# Fitting a nanobody to a putative pterin-4-alpha-carbinolamine dehydratase

A tyrosine is the only aromatic residue in the site considered here, on a putative pterin-4-alpha-carbinolamine dehydratase from Paenibacillus. It shares a helix with an aspartate and several small nonpolar residues, beside a strand bearing a leucine.

Target sequence: MAAANKLSYDQVAVKLAGLNGWNLRDERTIEKTYECRDFKTAIDFVRRVADVAESLKHHPFIKVDDRRVTMQLSTHDAGGLTDLDFTSAVQYDGVLPVA

Starting nanobody sequence: QVQLVESGGGLVQPGGSLRLSCAASGFSFLDPNLVFLGWFRQAPGQGLEAVAAILRREDSTYYADSVKGRFTISRDNSKNTLYLQMNSLRAEDTAVYYCAANEMTGPSPFDLKYYWGQGTLVTVSS

Co-folded model of the target and the binder:
Amino acid sequence: MAAANKLSYDQVAVKLAGLNGWNLRDERTIEKTYECRDFKTAIDFVRRVADVAESLKHHPFIKVDDRRVTMQLSTHDAGGLTDLDFTSAVQYDGVLPVA
Amino acid sequence: QVQLVESGGGLVQPGGSLRLSCAASGFSFLDPNLVFLGWFRQAPGQGLEAVAAILRREDSTYYADSVKGRFTISRDNSKNTLYLQMNSLRAEDTAVYYCAANEMTGPSPFDLKYYWGQGTLVTVSS
């Protein structure tokens, strides 16, 4: 629950290495764009991500552009990235079917 | 051309030890743009896990909770080589271990480049 500890730049770099397709957008934000099969699949994906976000009590910025879904994660109260952002990224990736 | 080449993997019994090496070429461990040098592992059916890393700018080390007290990361800058000493090995340490390095590559601190080795298999089995 106490996710107030902002990760250092080095710690962020290490945690990003363990993710696939997530990149720094700026000093406080990581971002990934998912390509879905079609618009309806993209909306369904967003709905499933919302369930995860509610369970974590941590919500991403979400943009839907046709079948592309862009997600951004940050912890505003910490002024940057925390472990919760990376836990969220892992769980959002887990919503996808295995390739 | 940057290359990372791991060695030292193999089959070992529980409780045993192994020392992994990662020889780097095409960049120097003294490069001021270096962010981290580290070891990651991937067990069958699992995601990639950060095991240990040297955090260059903080001048500190990271260890996963599962390996603290058993594994030691180190480096020899003159040989451009990273090491992982693995002691008291357990069956759950079985994985492919990857050496990784990360550096800033552009004017923005967000322009990060990751370099990966090919991986070395560690099997801990009776």
């Amino acid at each position: 629950m106490a996710a107030a500890n902002k990760l250092s730049y080095d710690q962020v770099a290490v945690k990003l290495a363990g993710l696939n397709g997530w990149n720094l957008r700026d000093e406080r934000t990581i971002e990934k764009t998912y390509e879905c099969r079609d618009f309806k699949t993209a909306i369904d994906f967003v709905r499933r991500v919302a369930d995860v976000a509610e369970s974590l009590k941590h919500h991403p910025f979400i943009k839907v552009d046709d079948r592309r879904v862009t997600m951004q994660l940050s912890t505003h109260d910490a002024g940057g990235l925390t472990d919760l952002d990376f836990t969220s990224a892992v769980q959002y990736d887990g919503v996808l079917p295995v390739a | 051309q940057v290359q990372l080449v791991e060695s030292g993997g193999g089959l070992v019994q529980p409780g045993g030890s192994l020392r992994l090496s990662c020889a780097a070429s095409g960049f120097s461990f003294l490069d001021p743009n270096l962010v981290f040098l580290g070891w990651f592992r991937q067990a069958p059916g699992q995601g990639l896990e950060a095991v240990a890393a040297i955090l260059r700018r903080e001048d500190s080390t990271y260890y996963a909770d599962s390996v603290k007290g058993r594994f030691t990361i180190s480096r020899d800058n003159s040989k451009n080589t990273l090491y992982l000493q693995m002691n008291s090995l357990r069956a759950e340490d079985t994985a492919v271990y990857y050496c990784a390095a990360n550096e800033m590559t552009g004017p923005s601190p967000f322009d990060l480049k990751y370099y990966w080795g090919q991986g070395t298999l560690v099997t801990v089995s009776s």

Each variant was made from, and compared with, the best design so far, called the incumbent. All structures and outcomes were computed, and none was checked by experiment. Numbering runs sequentially along each chain and follows no antibody scheme.

## 1. V35H and F36I

In the binder's CDR1, V35H replaced a valine lying against target Tyr9 and Asp10, and F36I a ring covering target Ala13, Val14 and Ala17. The variant ranked worse and had no reliable pose. Polar histidine or branched isoleucine may have fitted the helix poorly.

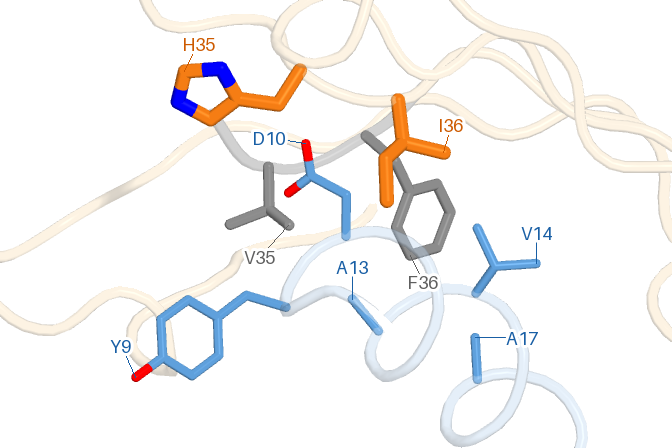
V35H and F36I, with old side chains gray, new ones orange, and target Tyr9, Asp10, Ala13, Val14 and Ala17 blue. Throughout, dashed lines are the polar contacts of just the one model drawn; the discussion ignores those that don't recur across predictions.

## 2. L55Y and E58R

L55Y and E58R altered CDR2, where both original residues touched target Asp10 and the glutamate hydrogen-bonded to target Ser8. Computed binding went down sharply, and the placement was uncertain. Arginine offered a charge complementary to the aspartate, but either larger side chain may have crowded the helix.

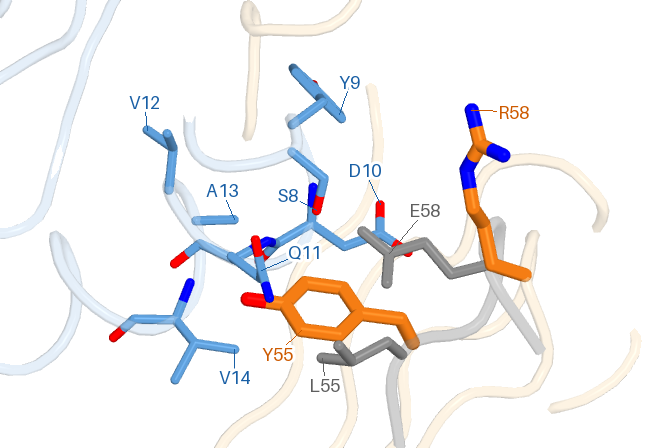
L55Y and E58R overlaid on the incumbent's pose, beside target Ser8 through Val14.

## 3. N102I and Y114F

In CDR3, N102I replaced an asparagine that grazed target Ala13. Y114F replaced a tyrosine that hydrogen-bonded to that alanine's backbone and rested on target Ala17. The pair ranked worse, without a dependable pose. Losing the hydroxyl was one possible cause, and introducing isoleucine another.

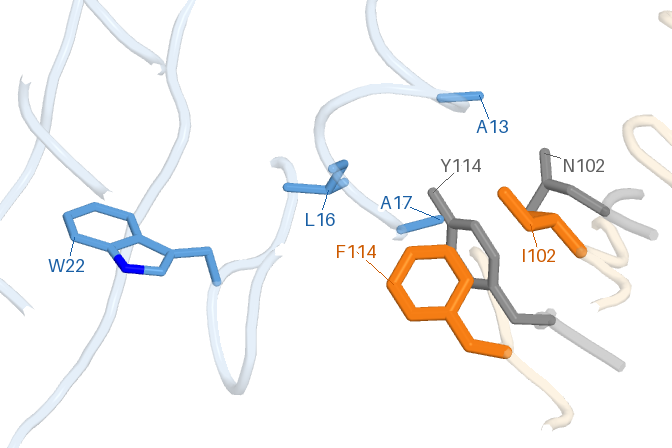
N102I and Y114F near target Ala13, Leu16, Ala17 and Trp22.

## 4. F110G

F110G removed the CDR3 ring that lay across target Leu24, Asp26 and Glu27. Computed binding went down, and the complex could not be modelled confidently. Glycine probably left the strand uncovered and made the loop more flexible.

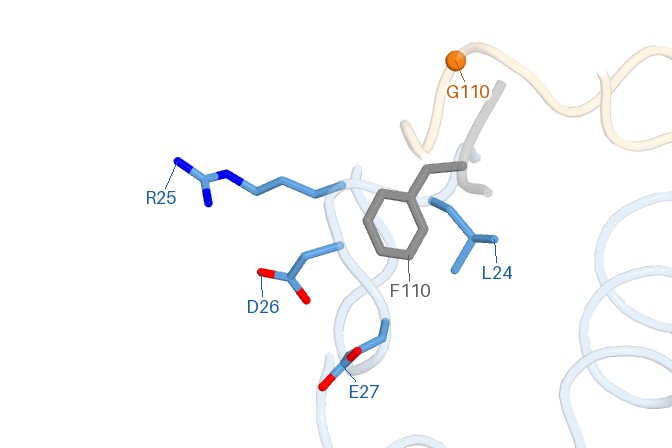
F110G overlaid on the incumbent's pose, beside target Leu24 through Glu27.

## 5. F36Y and M104Y

F36Y added a hydroxyl to the ring over target Ala13, Val14 and Ala17, while M104Y replaced a CDR3 methionine touching target Tyr9. This variant ranked far worse, with no trustworthy contacts. Burying a hydroxyl against nonpolar residues may have been costly, as may the added bulk in CDR3.

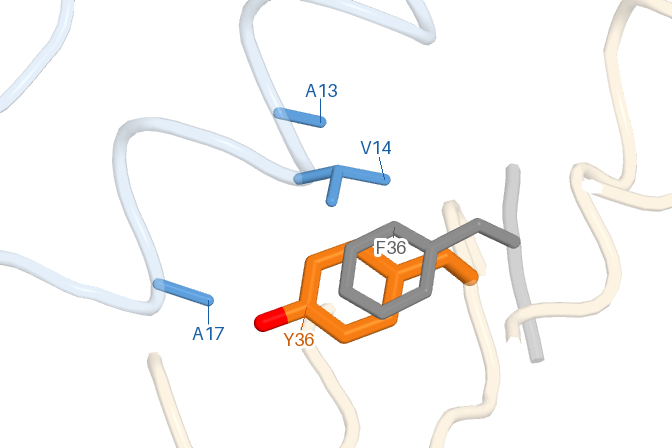
F36Y with target Ala13, Val14 and Ala17.

## 6. L55Y and R57T

L55Y again replaced the leucine against target Asp10. R57T replaced a CDR2 arginine that touched target Tyr9 and Asp10 and made a backbone hydrogen bond to the latter. Computed binding fell, and no clear pose emerged. Suspicion rested on binder Tyr55, shared with variant 2, although it was never tested alone.

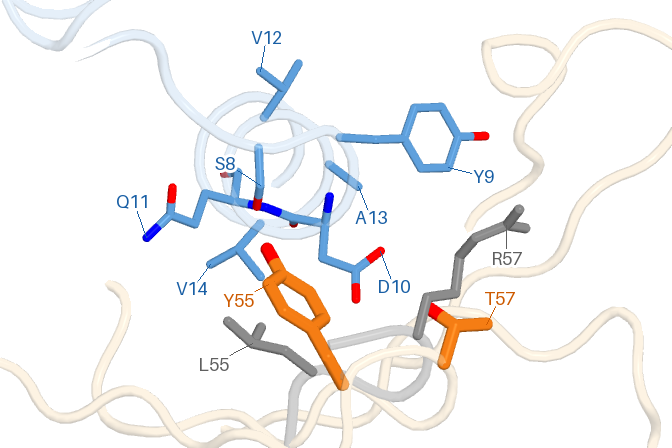
L55Y and R57T overlaid on the incumbent's pose, beside target Ser8 through Val14.

## 7. R56M and L112I

R56M changed a CDR2 residue whose backbone hydrogen-bonded to target Asp10, and L112I a CDR3 leucine that brushed target Tyr9, Ala13 and Leu24. The variant ranked about level and was not kept. Binder Met56 only grazed the aspartate, and Ile112 the tyrosine, suggesting that neither original side chain was essential.

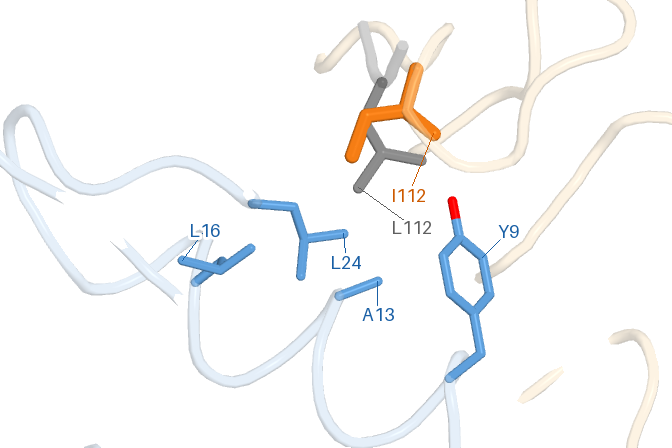
L112I among target Tyr9, Ala13, Leu16 and Leu24.

## 8. F36M and Y114V

F36M replaced the ring on target Ala13, Val14 and Ala17. Y114V removed the tyrosine that bonded to the backbone of target Ala13 and touched Ala17. Computed binding was essentially unchanged, so the starting design remained the incumbent.

Binder Met36 met target Val14, and binder Val114 met target Ala17. Contacts from binder Val35, Arg56 and Arg57 to target Asp10 were lost, but binder Tyr62 reached target Val14, perhaps compensating. Neither replaced ring appeared indispensable.

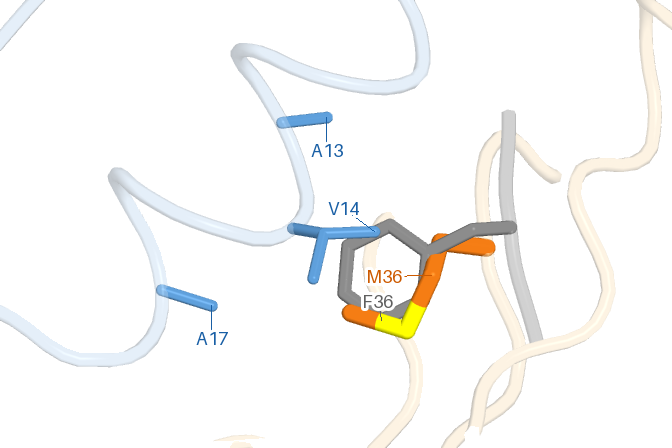
F36M with target Ala13, Val14 and Ala17.

## 9. F110V

F110V put a small branched side chain in place of the ring on target Leu24, Asp26 and Glu27. The variant ranked better and became the incumbent.

Valine retained the contacts with target Leu24 and Asp26, while binder Pro109 and Leu112 now packed against target Tyr9. A compact nonpolar group probably let the loop settle closer while still covering the strand, which glycine could not do.

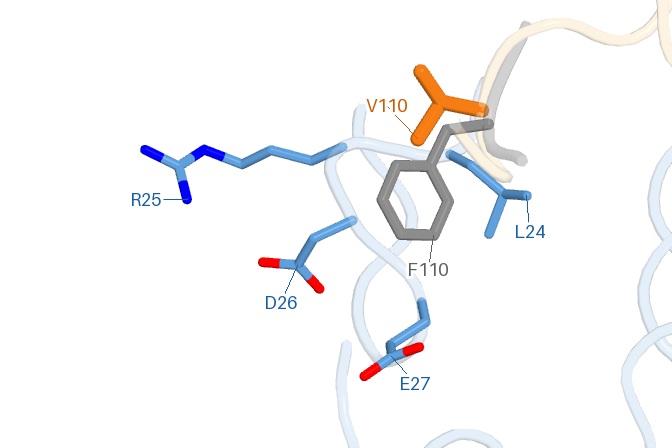
F110V beside target Leu24, Arg25, Asp26 and Glu27.

## 10. M104L

M104L shortened the CDR3 side chain resting on target Tyr9. Computed binding held roughly steady, and the change was not kept. Leucine scarcely reached the ring, so the methionine contact probably contributed little.

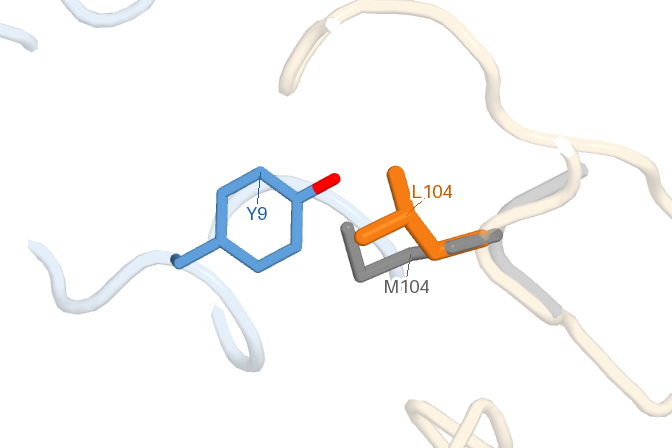
M104L beside target Tyr9.

## 11. F36W and R57Q

F36W enlarged the ring facing target Ala13, Val14 and Ala17, and R57Q replaced the arginine contacting target Tyr9 and Asp10. The pair ranked far worse and could not be placed with confidence. Tryptophan may have been too large for this close approach to the helix, though glutamine's share was unknown.

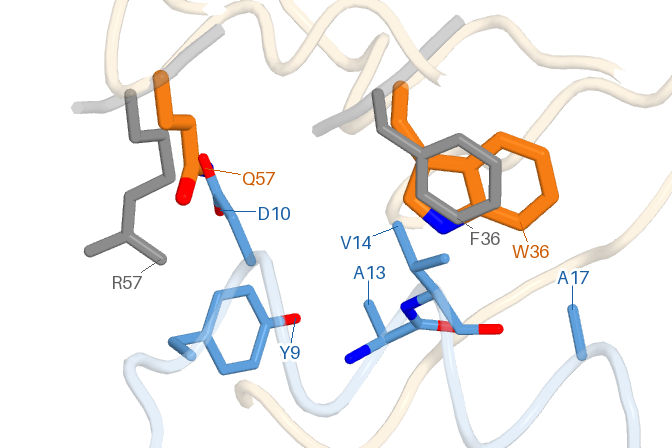
F36W and R57Q with target Tyr9, Asp10, Ala13, Val14 and Ala17.

## 12. L55H and V110Q

L55H replaced the leucine on target Asp10, and V110Q the valine on target Leu24 and Asp26. Computed binding dropped steeply, leaving no reliable pose. Both changes put polar groups where hydrocarbon had packed, and either may have shed water without finding a hydrogen-bond partner.

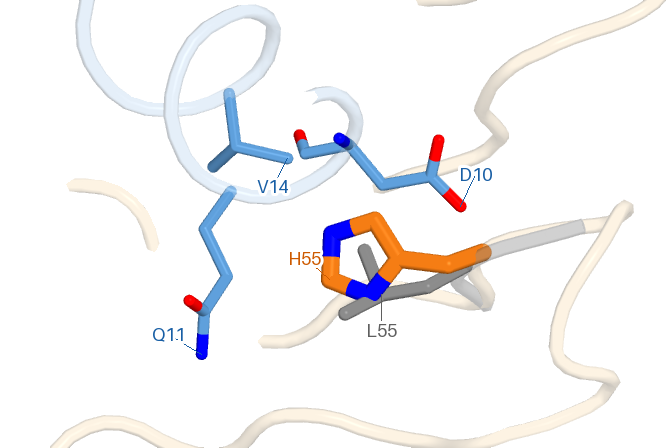
L55H overlaid on the incumbent's pose, near target Asp10, Gln11 and Val14.

## 13. V110I and L112M

V110I extended the valine on target Leu24 and Asp26, while L112M replaced the leucine on target Tyr9. Computed binding went up, and both changes passed into the incumbent.

Binder Ile110 kept the same strand partners, and Met112 spanned target Tyr9 and Ala13. Packing was lost between binder Glu58 and target Asp10, and between binder Pro109 and target Tyr9. The longer side chains plausibly filled the space between helix and strand more fully, but their contributions could not be separated.

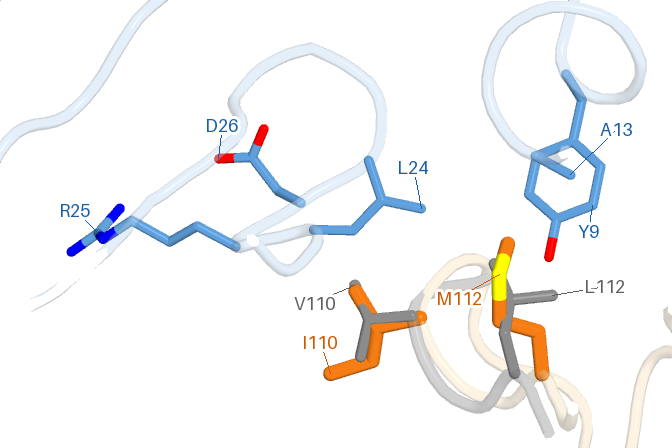
V110I and L112M with target Tyr9, Ala13, Leu24, Arg25 and Asp26.

## 14. E58Q

E58Q neutralized a glutamate that hydrogen-bonded to target Ser8 and, through its backbone, to the like-charged target Asp10. The variant ranked about the same, and the incumbent stayed. Glutamine preserved both bonds and packed against the serine, suggesting that charge repulsion had cost little.

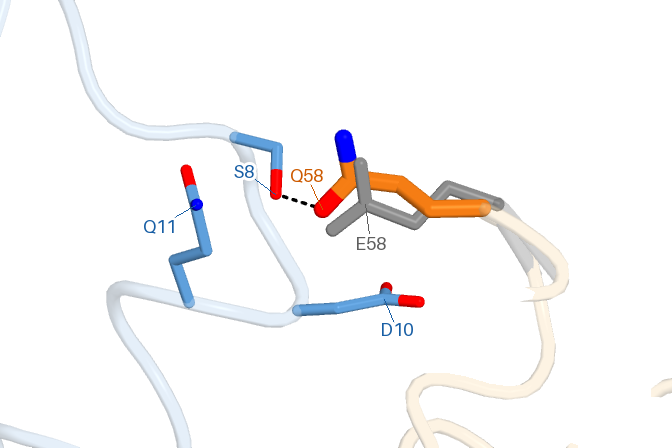
E58Q near target Ser8, Asp10 and Gln11.

## 15. R56M and R57S

R56M and R57S replaced adjacent CDR2 arginines. In the incumbent, the first only skimmed target Asp10, while the second packed against it and made a backbone hydrogen bond. The variant ranked better and took over as incumbent.

Both new residues bonded to the aspartate through their backbones, and binder Ser57 added a side-chain hydrogen bond, while binder Glu58 lost its backbone bond. A short hydroxyl side chain may have held the carboxylate more precisely than flexible arginine, although methionine could also have helped.

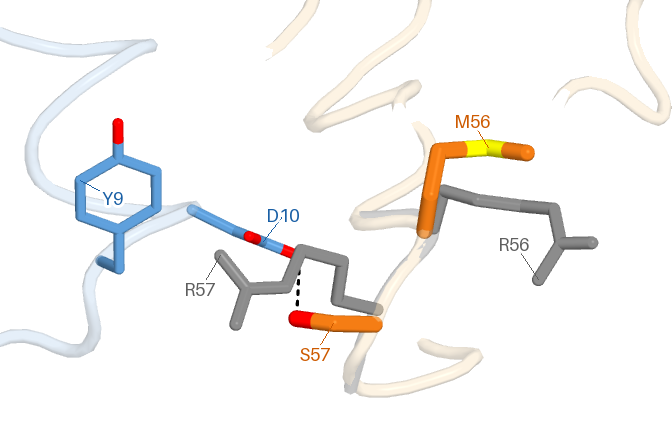
R56M and R57S beside target Tyr9 and Asp10.

## 16. L55V and E58D

L55V shortened the leucine against target Asp10, and E58D the glutamate bonded to target Ser8. Computed binding went down by a large margin.

Valine still touched target Asp10, but binder Asp58 had no stable partner. Binder Met56 and Ser57 lost their backbone bonds to target Asp10, and framework Leu48 left target Gly18, although binder Pro109 regained packing on target Tyr9. One or both shorter side chains probably shifted CDR2 out of alignment.

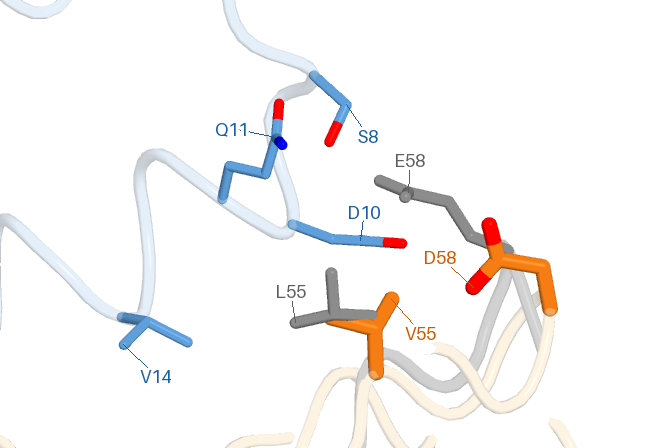
L55V and E58D with target Ser8, Asp10, Gln11 and Val14.

## 17. V35L

V35L enlarged the CDR1 valine lying against target Tyr9 and Asp10. The variant ranked worse.

Leucine met target Ala13 instead. Binder Leu55, Asn102 and Pro109 gained contacts, but binder Leu48 parted from target Gly18, and binder Met104 from target Tyr9. The extra length may have nudged the nanobody into a less favorable position.

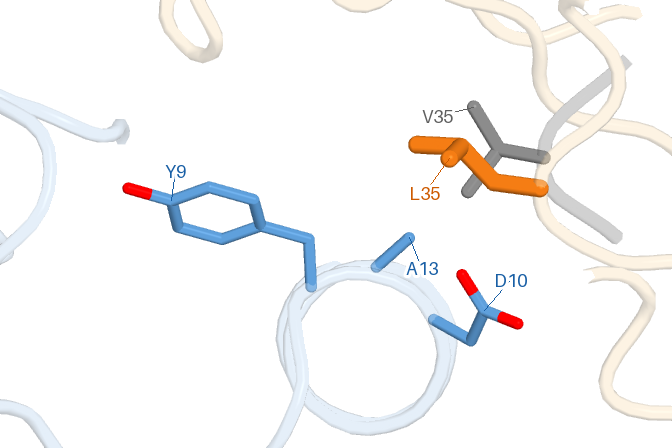
V35L with target Tyr9, Asp10 and Ala13.

## The final design

Variant 15 was the best overall and ranked far better than the start. It carried R56M, R57S, F110I and L112M.

Final nanobody sequence: QVQLVESGGGLVQPGGSLRLSCAASGFSFLDPNLVFLGWFRQAPGQGLEAVAAILMSEDSTYYADSVKGRFTISRDNSKNTLYLQMNSLRAEDTAVYYCAANEMTGPSPIDMKYYWGQGTLVTVSS

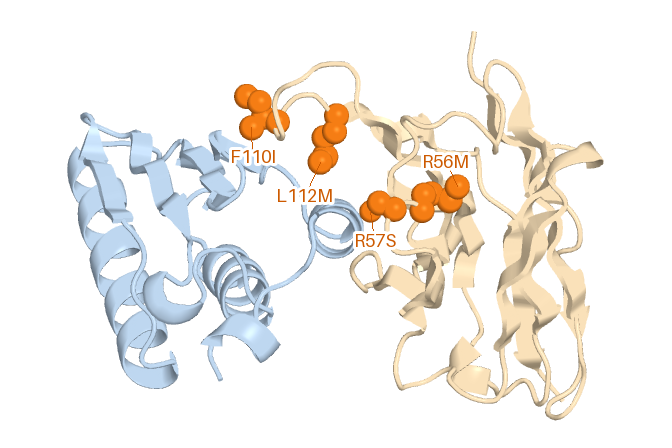
The final complex, with the target pale blue, the binder pale orange and side chains that differ from the start as orange spheres.

## What this target wants from a binder

Around target Tyr9, Ala13 and Leu24, the predictions favored medium-sized nonpolar side chains in CDR3: valine or isoleucine at binder position 110, the latter paired with Met112. At target Asp10, they favored hydrogen bonds from the backbones of binder Met56 and Ser57 and from the serine hydroxyl. Leu55 packed alongside, and either glutamate or glutamine at binder position 58 reached target Ser8.

Binder Val35, Phe36 and Tyr114, with framework Phe40, Leu48 and Trp116, completed the cover over the helix. Leu104 was tolerated, as was Met36 together with Val114.

The predictions disfavored glycine at binder position 110 and leucine at 35. They also disfavored every variant that replaced Leu55, enlarged Phe36, or put arginine or aspartate at 58, although those warnings rested entirely on paired changes.